Mutations in a nanobody designed against a C39 family peptidase from Caldilineaceae

Target sequence: MQRAVTLRRAHPPAKRSKTMSRLSRVRYEAQLEDGYCLPACARMVLAALDVPLSQQAIALRLQTSDAGTPFSRLRRLADANLNVDVQAGGTIEQISTAIAADIPVIAAVDATWLPHAQIESPHAVVVVNLSASQISILDPAAGNEVIDVPLDAWLAAWIEMDCIYAVITR

Starting nanobody, numbered sequentially along the chain: QVQLVESGGGLVQSGDSLRLSCTASGRTFFIYDMGWYRQAPGKRRELVADIDSKGNAFYADSVKGRFTISRDNTKDTVYLQMNSLKPEDTAVYYCNALNERTVVDYWGKGTQVTVSS

In silico complex, binder last:
């Protein structure tokens, strides 16, 4: 059950601010402990859908361990009201399409390639914006602000994890 | 490449039990996470239960306590024991095999389960 890529979607104009309801509602949440990067990312994107699962509830559902959570376990969040699409081999164009559709993206990265650097890999982050030169992420291990990552650094980090990403939608 | 064949669906009454089976073709069944999904008319396909390659099971809240997933790696088969069936369980049930490393998955064609009140 793979989500089809939206064909031929143009990049949105810079002035799409009036339709930012879901992306503007993604609020930073630090991971509760080591190994919780994926539950924290899921929490952030689910809260923007008004799905009130805590990181602990998500971790129980995903069977998170001290070694972390396999990325594909995000599929366990799907139900009659939520679609969860996990793909490998993602492209910048697919991220751009999701952001243009007001959808945050959870991505697996090798954090050693990120300029603000986490030592542990694999890691998960939430993508909330994209420009020609930078990708804007929320990193649950790195503090409370949006981090702008140069696109080449982000691509290196993402390629190390086979460009795996997920989107969660109603 | 994996092919999945479901069996065991049918028409039953509320409160009855059914056991679904899904047999995989291919060499490396033991590496896959196996799952059961269902789709009722007009609704999205939803996860019912899955079981990883080590035998750890997960259940959707709507079926927890009533359904049991299990796997037999010697028969390349995953099972779903469905007890205390309700009309709300009526759906086409699909088997899924997921390679966790590559995120490539395979789907069966589905088996109909109909629970009359």
């Amino acid at each position: 059950m793979q989500r089809a890529v939206t064909l031929r979607r143009a990049h949105p104009p810079a002035k799409r601010s009036k339709t930012m309801s879901r992306l503007s509602r993604v609020r930073y949440e630090a991971q509760l402990e080591d190994g919780y990067c994926l539950p924290a990312c899921a929490r952030m994107v689910l809260a923007a859908l008004d799905v009130p699962l805590s990181q602990q509830a998500i971790a129980l559902r995903l069977q998170t361990s001290d070694a972390g959570t396999p990325f594909s376990r995000l599929r366990r969040l799907a139900d009659a009201n939520l679609n969860v699409d996990v793909q490998a081999g993602g492209t910048i164009e697919q991220i751009s399409t999701a952001i243009a559709a007001d959808i945050p993206v959870i991505a697996a990265v090798d954090a050693t390639w990120l300029p603000h650097a986490q030592i542990e890999s694999p890691h998960a982050v939430v993508v909330v914006n994209l420009s020609a030169s930078q990708i804007s992420i929320l990193d649950p291990a790195a503090g409370n602000e949006v981090i702008d990552v140069p696109l080449d650094a982000w691509l290196a980090a993402w390629i190390e994890m086979d460009c795996i990403y997920a989107v969660i939608t109603r | 490449q994996v092919q999945l064949v479901e069996s065991g669906g049918g028409l039953v009454q509320s409160g009855d039990s059914l056991r679904l089976s899904c047999t995989a073709s291919g060499r490396t069944f033991f590496i896959y996470d196996m799952g059961w999904y269902r789709q009722a008319p007009g609704k999205r396909r939803e996860l019912v239960a899955d079981i990883d390659s080590k035998g750890n099971a997960f259940y959707a809240d709507s079926v927890k306590g009533r359904f049991t997933i299990s796997r037999d790696n010697t028969k390349d088969t995953v099972y779903l024991q469905m007890n205390s069936l309700k009309p709300e369980d009526t759906a086409v049930y699909y088997c899924n095999a997921l390679n966790e490393r590559t995120v490539v998955d395979y789907w069966g064609k589905g088996t109909q389960v109909t629970v009359s009140s």

None of these binders has been made or assayed, and all structures and binding effects are predictions.

The model indicates that the first candidate, combining Asp52Gly, Phe58Tyr, Asn96Asp and Arg101Leu, weakens the interface. In the starting nanobody, Asp52 forms a salt bridge with target Arg73 and Phe58 rests against target Arg61 and Arg76, while Asn96 and Arg101 make only marginal contact. The candidate has no reliable bound structure. Glycine cannot form the salt bridge, a plausible cost, although no mutation is isolated. The parent sequence is kept.

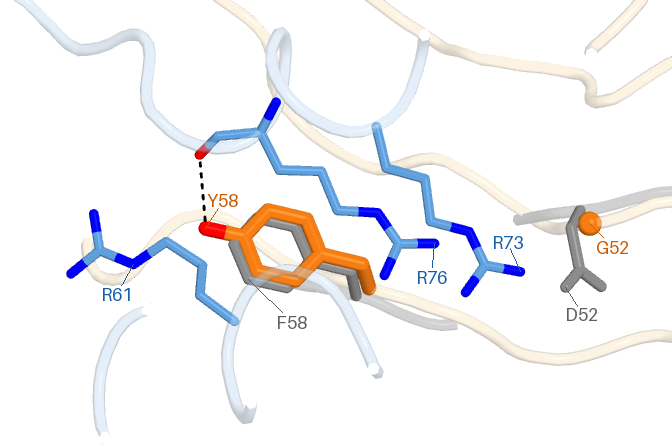
Phe58Tyr and Asp52Gly near target Arg61, Arg73 and Arg76, with old side chains in gray, new ones in orange and target residues in blue. Only one of the repeated predictions is pictured each time, with dashes for its possible hydrogen bonds; a bond that most other predictions lack is treated as absent in the text.

If Phe58Leu and Val103Leu are introduced, the binder is predicted to bind worse. Leucine removes the flat ring that lies against the target arginines, and it reshapes the CDR3 side chain that meets target Val86 and Ile164. Either change might explain why the model cannot place this candidate with confidence. Neither is retained.

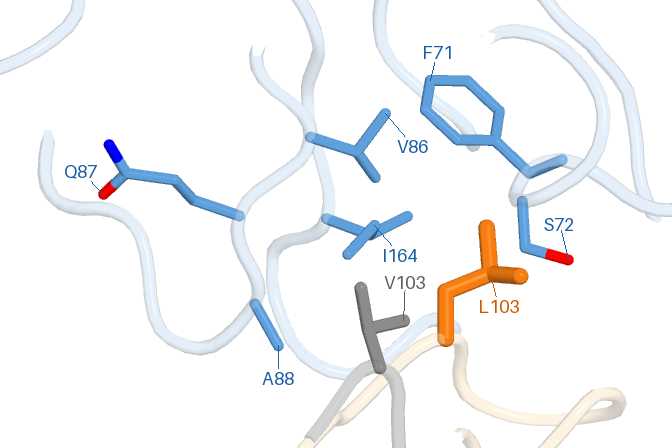
Val103Leu near target Ser72, Val86, Ala88 and Ile164.

The binder bearing Val103Ile is predicted to outperform the parent sequence. Isoleucine keeps the contacts with target Val86 and Ile164 and also reaches Ser72, Gln87 and Ala88. It preserves the β-branching of valine while adding one carbon, which probably fills this largely nonpolar patch more completely. This candidate becomes the parent sequence.

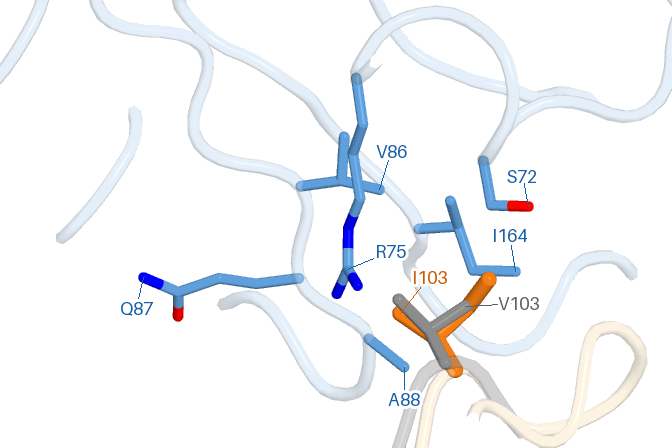
Val103Ile among target Ser72, Val86, Gln87, Ala88 and Ile164.

According to the model, Phe30Ser with Asp50Gln strengthens the interface. Position 30, in CDR1, has no persistent target contact in either form. In CDR2, the salt bridge from Asp50 to target Arg76 becomes a hydrogen bond from the longer, neutral glutamine. Binder Glu100 gains a hydrogen bond to the backbone of target Ser72, while binder Arg44 loses one to target Arg170 and Leu98 eases away from target Arg75. A charge at position 50 thus seems dispensable, though the gain cannot be assigned to either mutation. Both are carried forward.

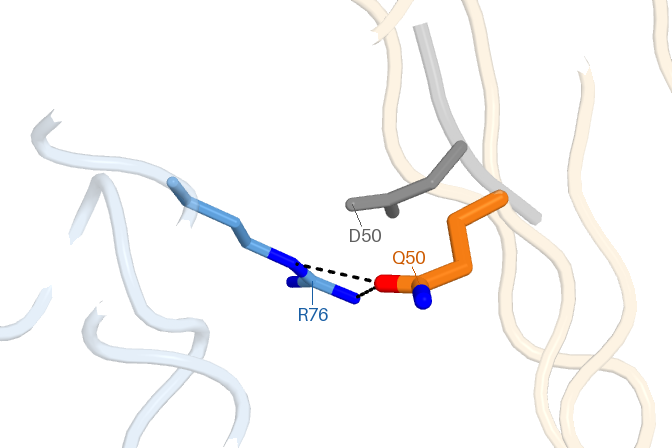
Asp50Gln beside target Arg76.

With Lys54Asp and Asp105Glu, binding is expected to be worse. Position 54 makes no steady contact before or after, and Glu105 preserves the salt bridge to target Arg75. However, binder Glu100 exchanges its hydrogen bonds to the backbone of target Phe71 and to Ser72 for a salt bridge with Arg73, possibly a poor trade. The parent sequence stands.

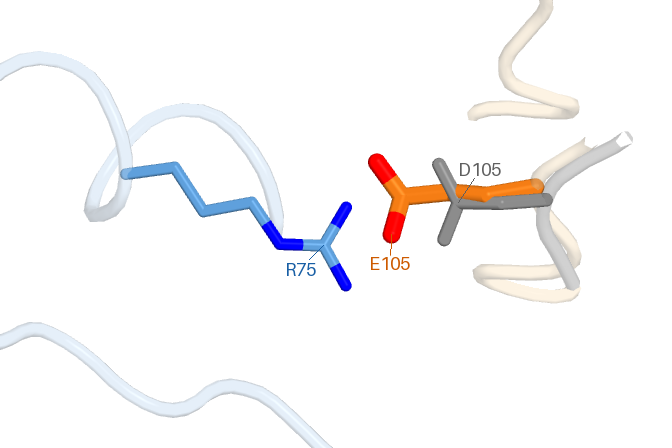
Asp105Glu beside target Arg75.

The candidate carrying Phe58Val and Thr102Asn falls far below the parent sequence in the predictions. No dependable pose emerges. Thr102 only grazes target Ala88, so the likelier cause is that valine offers target Arg61 and Arg76 much less surface than an aromatic ring. Both mutations are discarded.

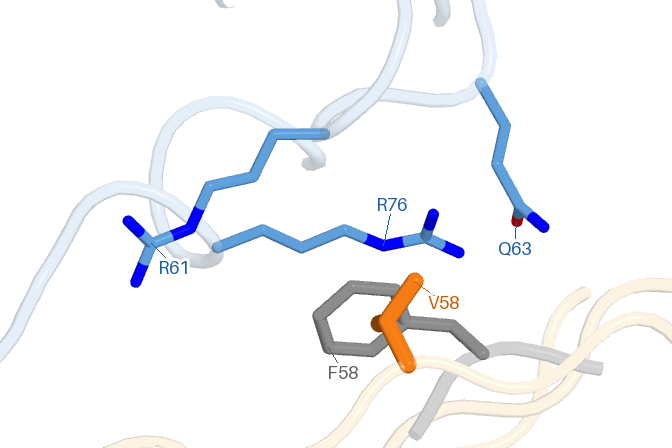
Phe58Val near target Arg61, Gln63 and Arg76.

The model suggests that Leu98Ile weakens the interface. Both isomers just brush target Ser72 and Arg75, but binder Glu100 loses its hydrogen bond to the backbone of target Phe71. Branching closer to the main chain may disturb the CDR3 loop in this background. Leu98 stays.

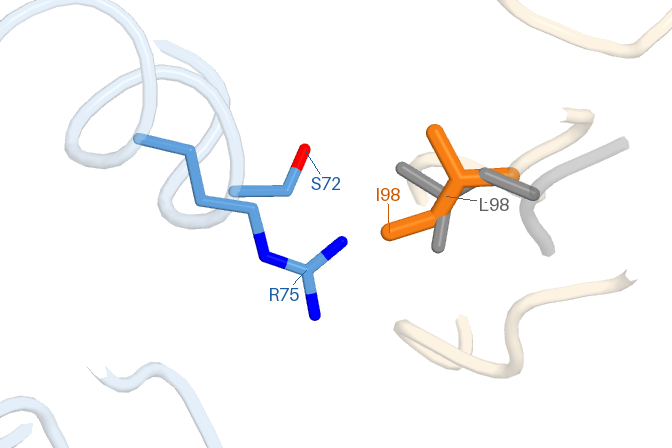
Leu98Ile near target Ser72 and Arg75.

If Asp105Glu is made alone, the binder is predicted to bind worse. The salt bridge to target Arg75 persists, and binder Glu100 again gives up its hydrogen bonds to target Phe71 and Ser72 in favor of Arg73. The longer acid at position 105 is therefore enough to produce this modelled rearrangement without Lys54Asp. The mutation is not adopted.

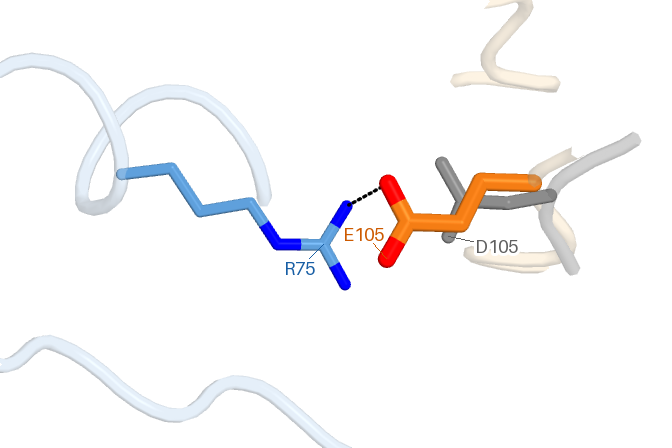
Asp105Glu and target Arg75.

The binder bearing Asn99Leu and Val104Asp is computed to surpass the parent sequence. Neither CDR3 position contacts the target consistently before or after, and binder Ile103 loses its contact with target Gln87. The contacts do not explain the improvement, which may reflect a change in loop conformation. This candidate becomes the parent sequence.

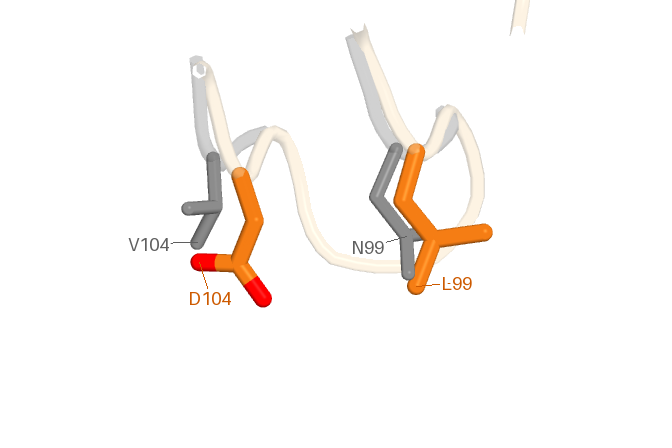
Asn99Leu and Val104Asp, with no target residue close enough to be drawn.

In the model, Gly55Asp with Asp105Glu weakens the interface. Position 55 has no lasting target contact as either residue. Glu105 still pairs with target Arg75, and binder Glu100 shifts from target Phe71 and Ser72 to Arg73, as it does with Asp105Glu alone. Any separate effect of Gly55Asp is unresolved, and the pair is dropped.

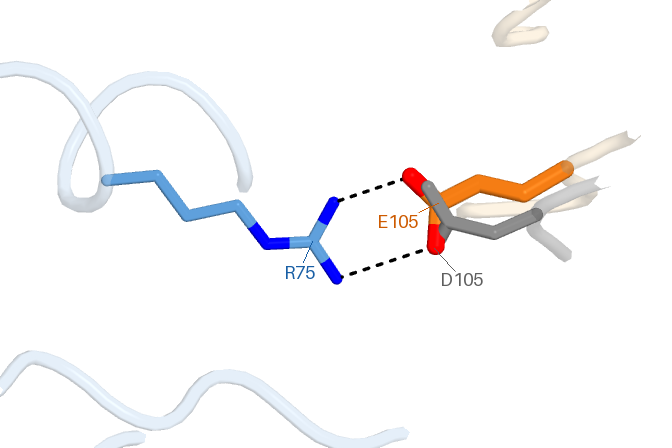
Asp105Glu next to target Arg75.

If Leu98Ile is made in the current parent sequence, predicted binding is far worse. Leu98 has only glancing contact with target Ser72 and Arg75, yet the candidate cannot be positioned reliably. So large an effect from a peripheral residue suggests a role in shaping CDR3, where positions 99 and 104 have changed since the earlier attempt. The parent sequence is unchanged.

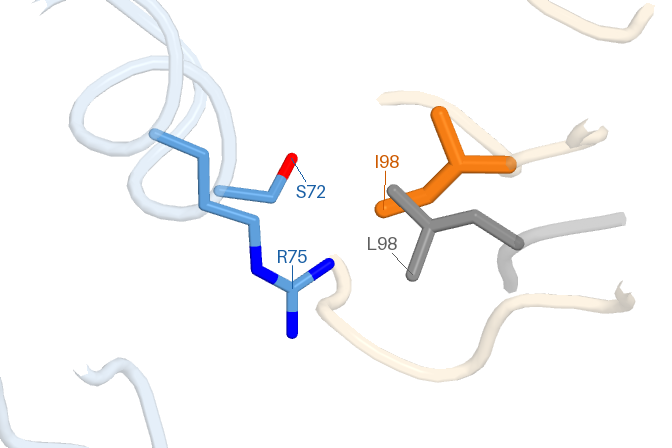
Leu98Ile beside target Ser72 and Arg75.

The candidate with Phe58Arg, Leu98Trp, Ile103Glu and Asp105Phe is predicted to underperform the parent sequence by a wide margin. Its binding mode is uncertain. The mutations put a positive charge beside target Arg61 and Arg76, add bulk near Ser72, bring an acid to the Val86 and Ile164 patch, and remove the partner of Arg75. Each could be harmful, and none is kept.

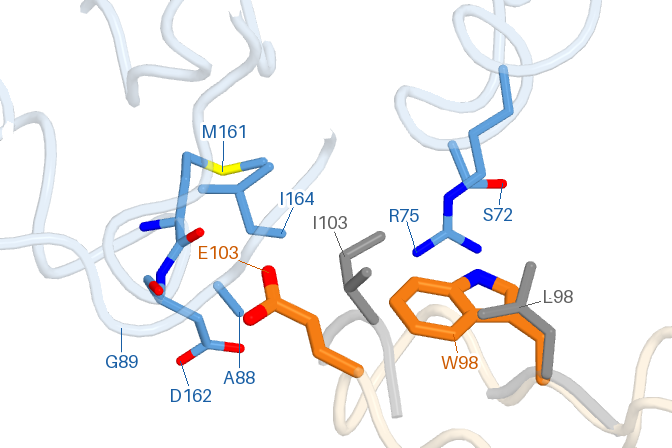
Ile103Glu and Leu98Trp laid onto the earlier design's pose, near target Ser72, Arg75, Ala88 and Ile164.

The model finds that Asp105Glu alone weakens the interface of the current parent sequence. The salt bridge to target Arg75 survives, but this time the loss is the contact between binder Ile103 and target Val86. The extra methylene may be accommodated by small shifts elsewhere in CDR3. Asp105 remains.

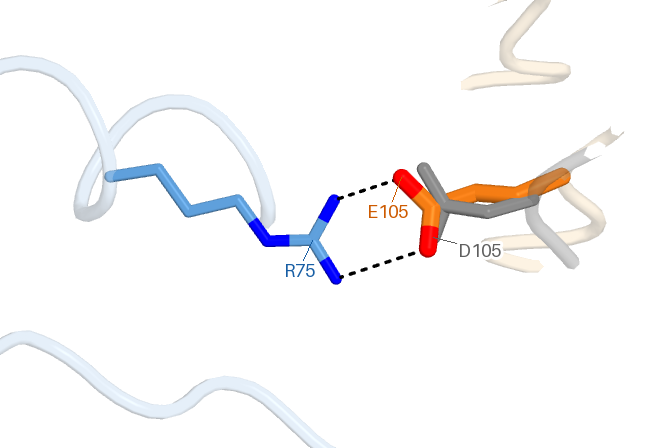
Asp105Glu alongside target Arg75.

If the reversion Ile103Val is made, the binder is expected to bind far worse. Valine still meets target Val86 and Ile164 but no longer reaches Ser72 or Ala88. This mirrors the earlier gain and supports the inference that the extra carbon improves the fit. Ile103 is retained.

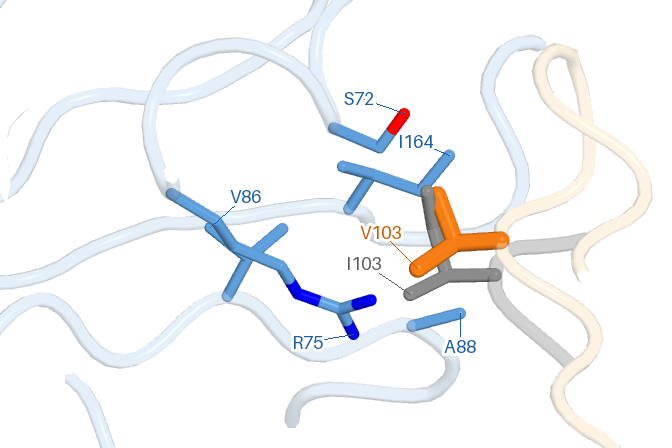
Ile103Val among target Ser72, Val86, Ala88 and Ile164.

The binder bearing Asp33Thr, Lys54Asp, Leu98Ile and Asp105Glu outperforms the parent sequence in the predictions. Positions 33 and 54 make no steady contact, Ile98 skims target Ser72 and Arg75, and Glu105 maintains the Arg75 salt bridge. Binder Glu100 loses its previous hydrogen bonds to target Phe71 and Ser72, but now bonds to Ser72 through its own backbone and lies against Arg73 while forming a salt bridge with it. Leu98Ile and Asp105Glu are each unfavorable alone, so their effects appear to depend on context. Asp33Thr is the only mutation not tried earlier, but its contribution is not isolated. All four enter the parent sequence.

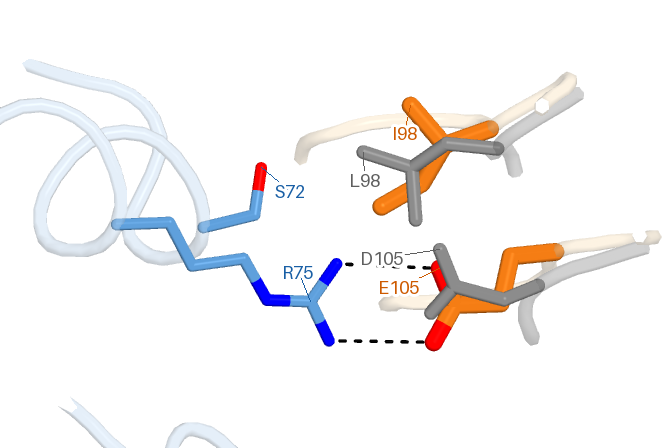
Leu98Ile and Asp105Glu near target Ser72 and Arg75.

The model indicates that Gln50Asn with Asp52Glu greatly weakens the interface. The shorter asparagine loses the hydrogen bond to target Arg76, while Glu52 forms salt bridges with both Arg73 and Arg76. Binder Asn56 gains hydrogen bonds to target Gln63 and Arg76, and Glu100 gains one to Ser72. However, binder Leu47, Ala57 and Glu100 lose their contacts with target Arg76, Gln63 and Pro70, respectively. The added polar contacts apparently do not repay the disrupted fit, and the pair is discarded.

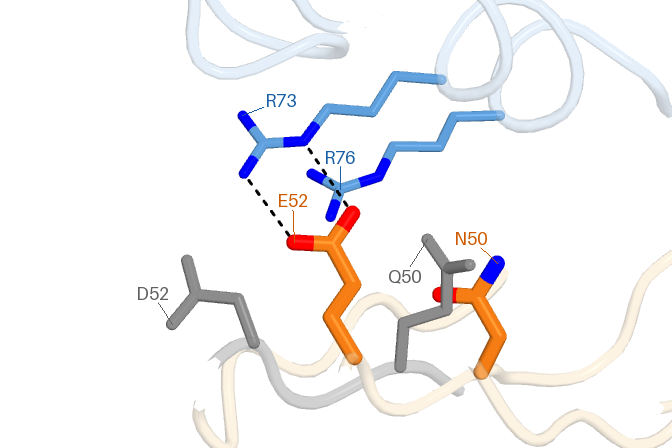
Asp52Glu and Gln50Asn near target Arg73 and Arg76.

If Gln50Val, Phe58Lys, Ile98Leu and Arg101Ile are combined, predicted binding is far worse. The model settles on no trustworthy pose. Valine cannot hydrogen bond to target Arg76 through its side chain, and lysine brings a like charge to Arg61 and Arg76. These seem likelier causes than the changes at the lightly contacting positions 98 and 101, although the effects cannot be separated. The parent sequence is kept.

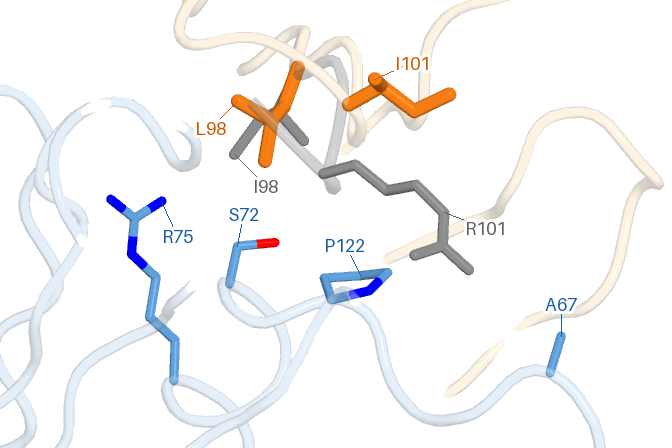
Arg101Ile and Ile98Leu laid onto the earlier design's pose, near target Ala67, Ser72, Arg75 and Pro122.

The best design overall carries Phe30Ser, Asp33Thr, Asp50Gln, Lys54Asp, Leu98Ile, Asn99Leu, Val103Ile, Val104Asp and Asp105Glu. It has a confidently modelled interface and is predicted to bind far better than the starting nanobody.

Final sequence: QVQLVESGGGLVQSGDSLRLSCTASGRTFSIYTMGWYRQAPGKRRELVAQIDSDGNAFYADSVKGRFTISRDNTKDTVYLQMNSLKPEDTAVYYCNAILERTIDEYWGKGTQVTVSS

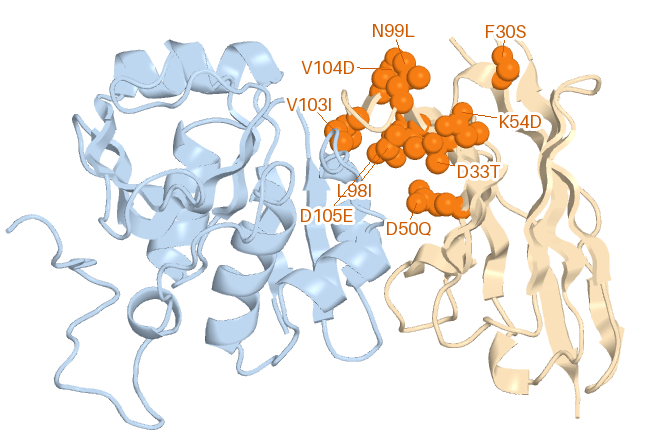
The final complex, with the target in pale blue, the binder in pale orange and side chains that differ from the start as orange spheres.

The predictions favor a binder that complements the target's arginine-rich helical surface. Acids at binder positions 61, 52 and 100, and 105 pair with target Arg61, Arg73 and Arg75, respectively. Target Arg76 accommodates a neutral hydrogen-bonding partner, Gln50, with Leu47 and Phe58 lying against it, and the backbone of binder Ala57 bonds to target Gln63. The clearest single preference is for isoleucine over valine at position 103, against target Ser72 and Ile164.

The predictions disfavor smaller or charged residues at position 103 and replacement of Phe58 or Asp52, although evidence for all but the valine comes from combined mutations. Extra salt bridges do not ensure improvement when they displace existing contacts. Ile98 and Glu105 are favored only together with the accompanying mutations, so even conservative CDR3 changes are best judged in the full sequence.